The target was a DinB-like domain-containing protein from Planctomycetota.

Target sequence: MSMMDFFLPEFDHEMRGTREILTRVPDRLLDWKAHESLHTIGWNASHLADTLSWVEVTLKETSFDIAPVDGPAHETPLLESTQAIVESFDKNLAESRQLFQAATDDDLQVAWTLLQGGKELFTQPRAALIKSLFINHMIHHRAFLISYLRMNDIECPGLYG

Starting binder sequence: QVSSAEVEAIIAEVGAGFATGNPGIQEAAVQALKDFIKKNRDDLSKDDLEELEKLLKGLENFV

Predicted starting complex, target first:
Amino acid sequence: MSMMDFFLPEFDHEMRGTREILTRVPDRLLDWKAHESLHTIGWNASHLADTLSWVEVTLKETSFDIAPVDGPAHETPLLESTQAIVESFDKNLAESRQLFQAATDDDLQVAWTLLQGGKELFTQPRAALIKSLFINHMIHHRAFLISYLRMNDIECPGLYG
Amino acid sequence: QVSSAEVEAIIAEVGAGFATGNPGIQEAAVQALKDFIKKNRDDLSKDDLEELEKLLKGLENFV
Repeated sequence: MSMMDFFLPEFDHEMRGTREILTRVPDRLLDWKAHESLHTIGWNASHLADTLSWVEVTLKETSFDIAPVDGPAHETPLLESTQAIVESFDKNLAESRQLFQAATDDDLQVAWTLLQGGKELFTQPRAALIKSLFINHMIHHRAFLISYLRMNDIECPGLYG
Repeated sequence: QVSSAEVEAIIAEVGAGFATGNPGIQEAAVQALKDFIKKNRDDLSKDDLEELEKLLKGLENFV
């Protein structure tokens, strides 16, 4: 059993749940935030879609610079409608799944480095980063999104039962 | 005045936190960076302040 044979069933299940929640975001709530120190509903929704675009960076590169000397820090692109967010999510999901299916166990053991200003911030095997970024991190932000939607009286079904 | 070694130490602490892959530890690392910048703003060089604030902005997209 490859690492991807183990990972993909969980990934597919979680992405179906994430898509379900994204489709429930009303456009009128995209700028809503629970507190000035927290991200908006729109940011969390756009971030879920944008995070999947990192699968290519994770699997096709060995590093990424989050704060490059010669350019701006990375920012989540804020999409202006739920339709745009869901379309971006679906596109990135389809591309990500193809990349995961092609990845071998050897690919997943390759060291990957997050840089800041050309200097190492941390290095991890791709397998660890894939688990943390595309499962843990996405569930984390989805949980905030669900909570914020419920605070606004939007019905969000239980994703696990 | 904040030394280069102190700047490197906070960056290393943040990197170690992010390497865990634990969202709670990553959030704590971002908060530690925010607190360091707030406490030391007047004692950081312009270049160090710009470096740390740019790092913070990039990392906030992950928490």

All structures and outcomes described here came from model predictions, not from experiments.

Round 1 introduced K57M and N61K into the starting binder, the first template. K57 had packed against target A73 and formed a salt bridge with E75, while N61 had hydrogen-bonded to target H47, H74 and T76. The K57M/N61K form was predicted to grip the target less tightly. M57 only grazed A73, and K61 took over the salt bridge, which apparently did not make up for the lost hydrogen bonds.

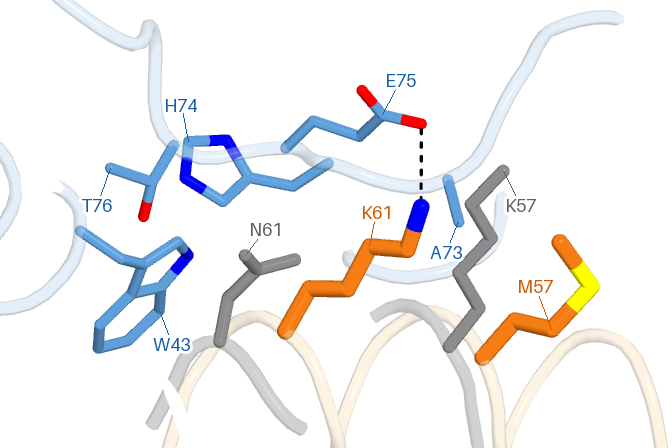
N61K and K57M beside target A73, H74, E75 and T76, with old side chains gray, new ones orange and target residues blue. Throughout, dashed lines are the polar contacts of just the one model drawn; a bond that most other predictions lack is treated as absent in the text.

Round 2 combined L55M, G58A and L59I in binder helix 3. L55 had rested on target Q116, while G58 and L59 had lightly touched I66 and nearby residues. Modeling suggested that the binder lost affinity. M55 stayed on Q116 and A58 packed against I66, but binder N61 lost its bonds to target H47 and H74. The added methyl group at 58 may have shifted the helix, although it was not tested alone.

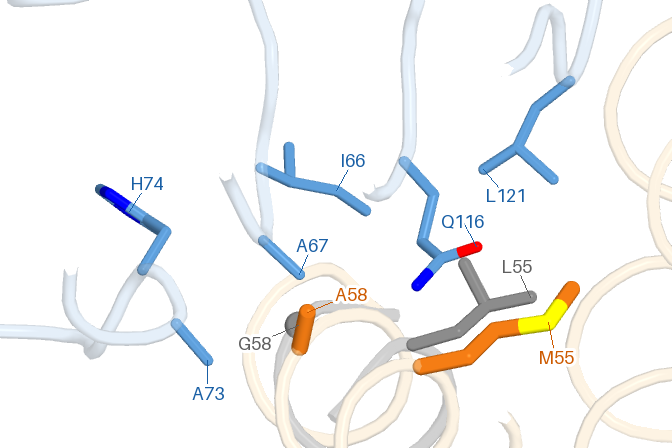
L55M and G58A with target I66, A73, H74 and Q116.

Round 3 tested E8D, F18L and E50K. Only F18, in helix 1, had made steady contact, with target F122. The predicted effect on affinity was beneficial, and this design became the template. L18 still packed against F122, while D8 and K50 made no lasting contact, so the contacts did not explain the gain.

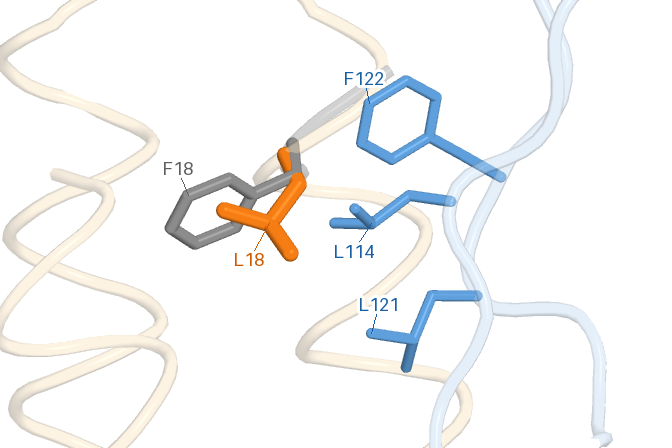
F18L with target L114, L121 and F122.

Round 4 paired E27F with K57Y. E27, in helix 2, had hydrogen-bonded to target H140, and K57 had paired with target E75. This form was predicted to hold the target less tightly. F27 lost contact, and Y57 replaced the salt bridge with a hydrogen bond. Either loss of a charged side chain could have been responsible.

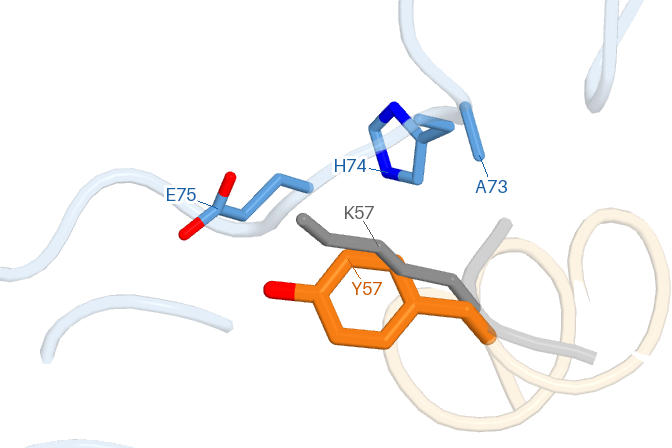
K57Y with target A73, H74 and E75.

Round 5 made V63H at the binder's C-terminus, where valine had brushed target W43, H47, H137 and H141. Modeling suggested that the binder roughly retained its affinity, and the template stood. H63 made similarly slight contacts, suggesting that this side chain contributed little.

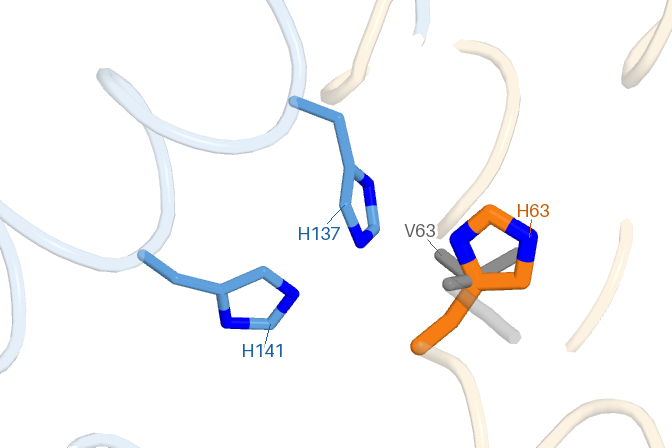
V63H with target H137 and H141.

Round 6 introduced A32E at a helix 2 position without steady target contact. Essentially no effect on affinity was expected, and the substitution was not kept. E32 also stayed clear of the target, which probably explained the tolerance, although some contacts of binder A19 and F62 lapsed.

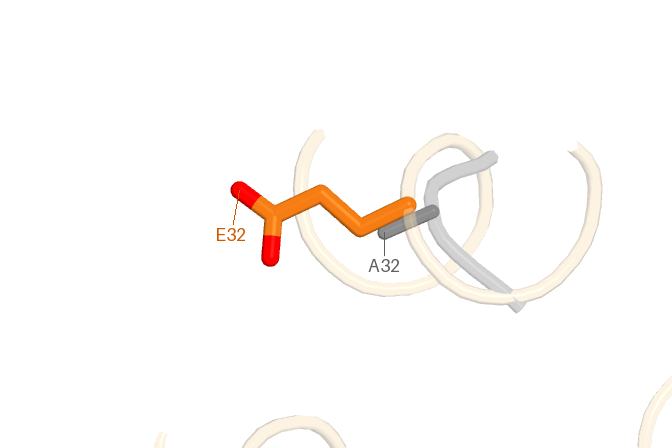
A32E, with no target residue close enough to be drawn.

Round 7 tested K54Q in helix 3. K54 had lain against target A67 and P72 and hydrogen-bonded to the backbone of P68, V69 and G71. The K54Q form was predicted to bind less tightly. Q54 kept the bonds to P68 and G71 but lost V69 and P72. A shorter, neutral side chain probably suited this loop's backbone carbonyls less well than lysine's ammonium group.

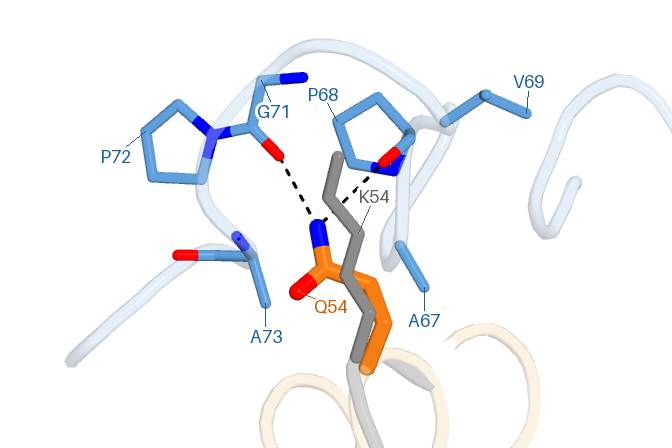
K54Q with the target loop from A67 to A73.

Round 8 made E51Y. E51, in helix 3, had formed a hydrogen bond with target Q116 and a salt bridge with K119. Modeling suggested a large loss of affinity. Y51 packed against both residues and bonded to the Q116 backbone, but the salt bridge disappeared, and binder K57 no longer packed against target A73 and E75. Aromatic packing seemed a poor replacement for the charge pair.

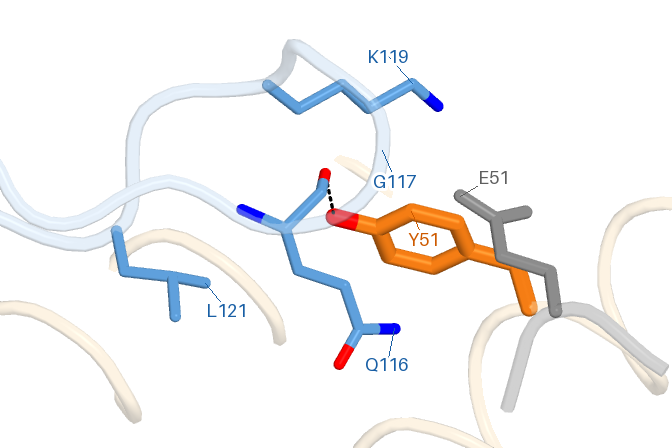
E51Y with target Q116, K119 and L121.

Round 9 combined K54R, L55F and L59E. K54 had engaged the target loop around P68, L55 had contacted target Q116, and L59 had grazed I66 and L121. The predicted effect on affinity was strongly detrimental. No reliable binding mode emerged, so any explanation, such as crowding or a charge placed beside nonpolar residues, remained conjecture.

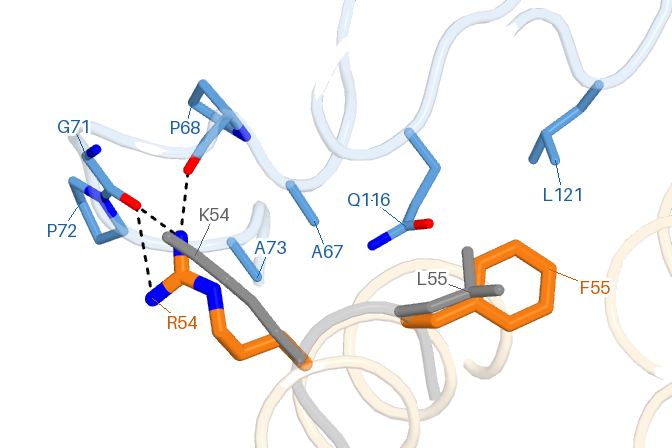
K54R and L55F with target A67, P68, P72, Q116 and L121.

Round 10 paired E27M with L59R. E27 had bonded to target H140, and L59 had sat near target I66 and L121. This form was predicted to grip the target far less tightly. The binder could not be placed with confidence. As in round 9, position 59 had acquired a charge, but the loss of the E27 carboxylate could also have mattered.

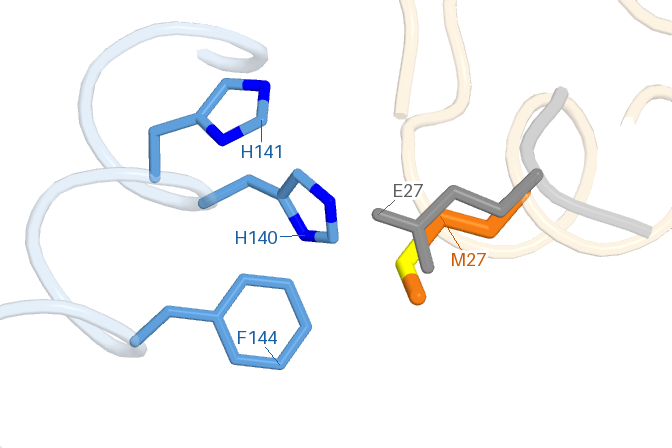
E27M with target H140, H141 and F144.

Round 11 tested N61G near the end of helix 3, where N61 had packed against target H74 and E75 and hydrogen-bonded to T76. Modeling suggested that the binder gained affinity, and N61G entered the template. G61 bonded through its backbone to both H74 and T76. Removing the side chain may have let the main chain settle closer to this target loop.

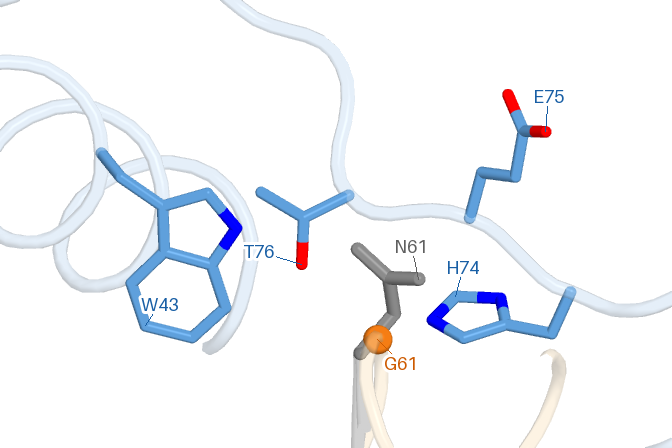
N61G with target W43, H74, E75 and T76.

Round 12 introduced K54S and V63I. K54 had bonded to the backbone of target P68 and G71, whereas V63 had only skimmed W43 and nearby histidines. The expected effect on affinity was detrimental. I63 behaved much like valine, but S54 made only faint contact with A67 and A73. Serine was probably too short to reach the loop carbonyls, in keeping with round 7.

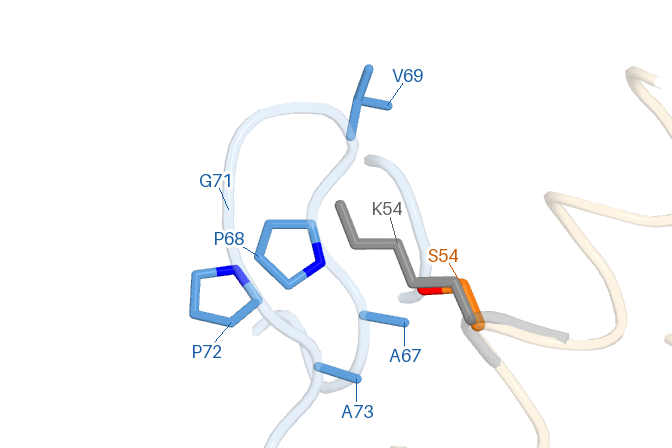
K54S with the target loop from A67 to A73.

Round 13 combined I11V, E60V and G61S. I11 had lightly touched target Q116 and L121, E60 had grazed H39 and W43, and G61 had bonded to H74 and T76. This form was predicted to bind less tightly. Both valines kept the marginal contacts, while S61 packed against H74 and E75 and bonded only to T76. This fitted a preference for glycine at 61 without isolating it.

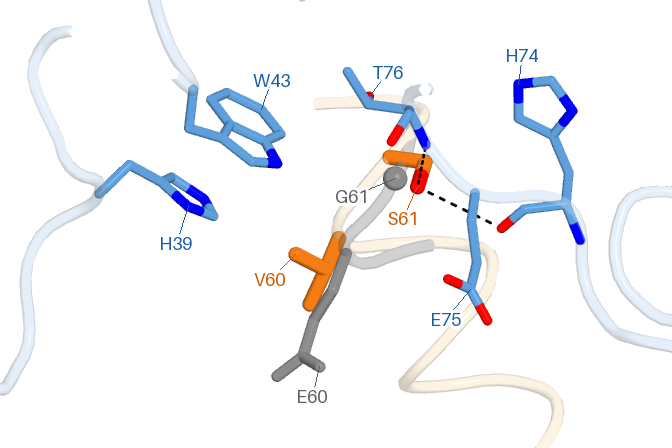
G61S and E60V with target H39, W43, H74, E75 and T76.

Round 14 tested E27Q, K57R and F62L. E27 had bonded to target H140, K57 had paired with E75, and F62 had packed against target W54, I66 and L133. Modeling suggested that affinity fell. Q27 and R57 preserved the polar interactions, while L62 lost L133 and added a backbone bond to H47. Leucine may have filled the hydrophobic site less fully, although the other substitutions could have contributed.

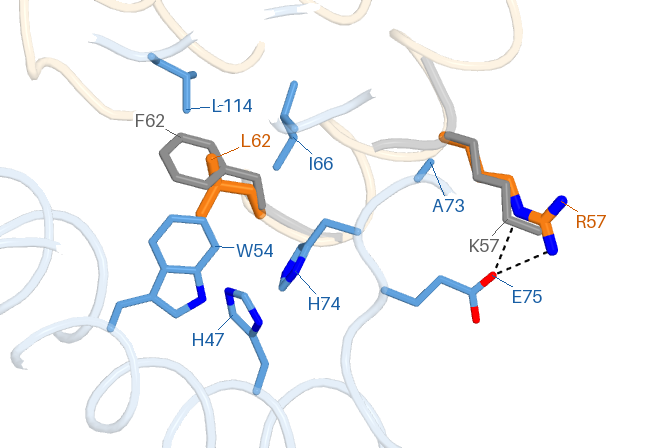
F62L and K57R with target H47, W54, I66, A73 and E75.

Round 15 made K54R alone. K54 had packed along target A67, P72 and A73 and bonded to P68 and G71. The predicted effect on affinity was strongly detrimental. R54 kept the backbone bonds but lost the packing, and binder E51 lost its bond to target Q116. Positive charge was evidently insufficient, and the bulkier guanidinium group probably fitted the loop poorly.

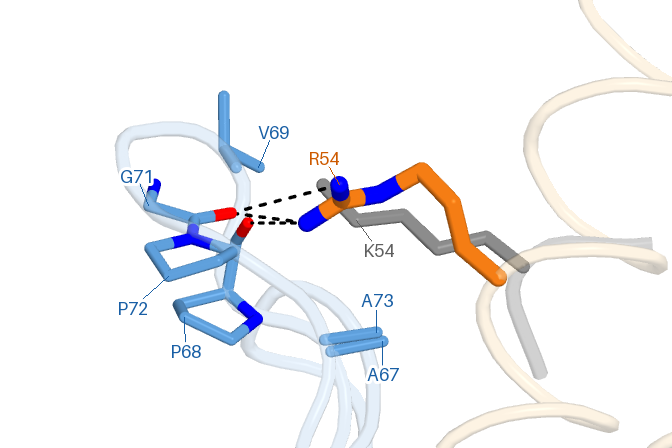
K54R with the target loop from A67 to A73.

Round 16 combined I11A, K54E and L55N. I11 had brushed target Q116 and L121, K54 had engaged the P68 loop, and L55 had rested on Q116. This form was predicted to hold the target far less tightly. A11 grazed only L121 and N55 stayed on Q116, while E54 contacted only A73. A carboxylate cannot donate hydrogen bonds to carbonyls, making K54E a likely contributor.

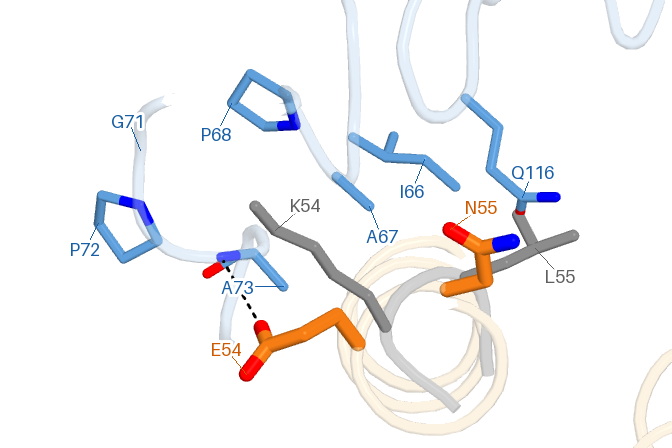
K54E and L55N with target P68, G71, A73 and Q116.

Round 17 paired A19K with L55M. A19, in helix 1, had packed against target F122, and L55 against Q116. Modeling suggested a gain in affinity, and both substitutions entered the template. M55 kept the same contact, whereas K19 extended its packing to Q124 and formed hydrogen bonds with the T123 backbone and with Q124. Lysine's reach along this strand was the likelier cause, though neither substitution was tested alone.

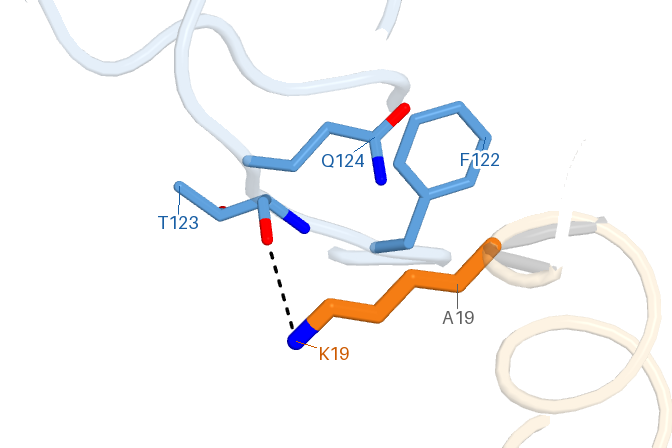
A19K with target F122, T123 and Q124.

Round 18 introduced G15E and V63R. G15, in helix 1, had lain close to target L121 and F122, and V63 had skimmed W43 and nearby histidines. The expected effect on affinity was strongly detrimental, leaving the template unchanged. No dependable pose was obtained. Glutamate may have crowded the nonpolar strand residues, or arginine may have been tolerated less well than histidine at 63.

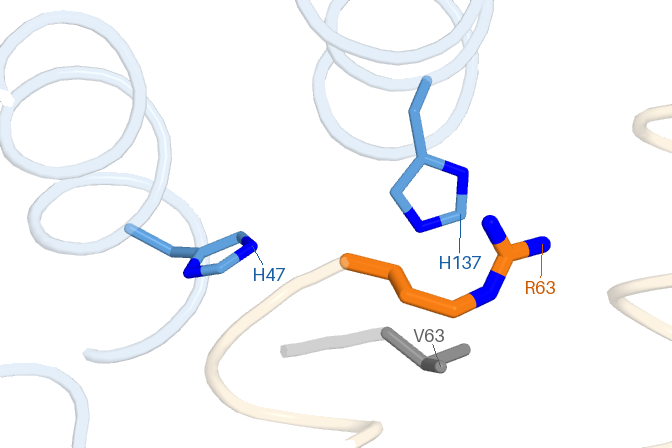
V63R with target H47 and H137.

The best design came from round 17 and carried E8D, F18L, A19K, E50K, L55M and N61G. It was predicted to bind far better than the starting design, with a confidently modeled interface.

Final binder sequence: QVSSAEVDAIIAEVGAGLKTGNPGIQEAAVQALKDFIKKNRDDLSKDDLKELEKMLKGLEGFV

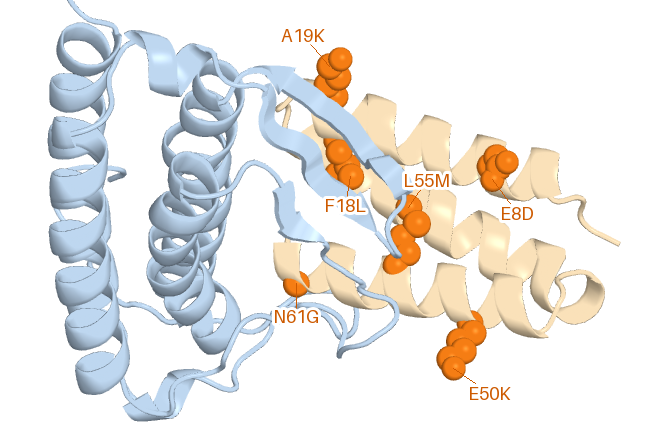
The final complex, with the target pale blue, the binder pale orange and side chains that differ from the start as orange spheres.

The predictions favored a binder whose helix 3 carried much of the interface: lysine at 54 for the target's A67–A73 loop, glutamate at 51 for target Q116 and K119, and glycine at 61 for backbone bonds to target H74 and T76. Each preference was supported by a single substitution. Combined substitutions gave weaker support for lysine at 57 near target A73 and E75, phenylalanine at 62 against target W54, and leucine at 18 and lysine at 19 on the target's F122–Q124 strand. Binder P23 and E27 met target H140, and position 55 accommodated leucine or methionine against target Q116. The predictions most clearly disfavored replacing binder K54, even with arginine, or exchanging E51 for tyrosine. Charged residues at 15 or 59, arginine at 63 and nonpolar residues at 27 also appeared best avoided, although each was tried only alongside other substitutions.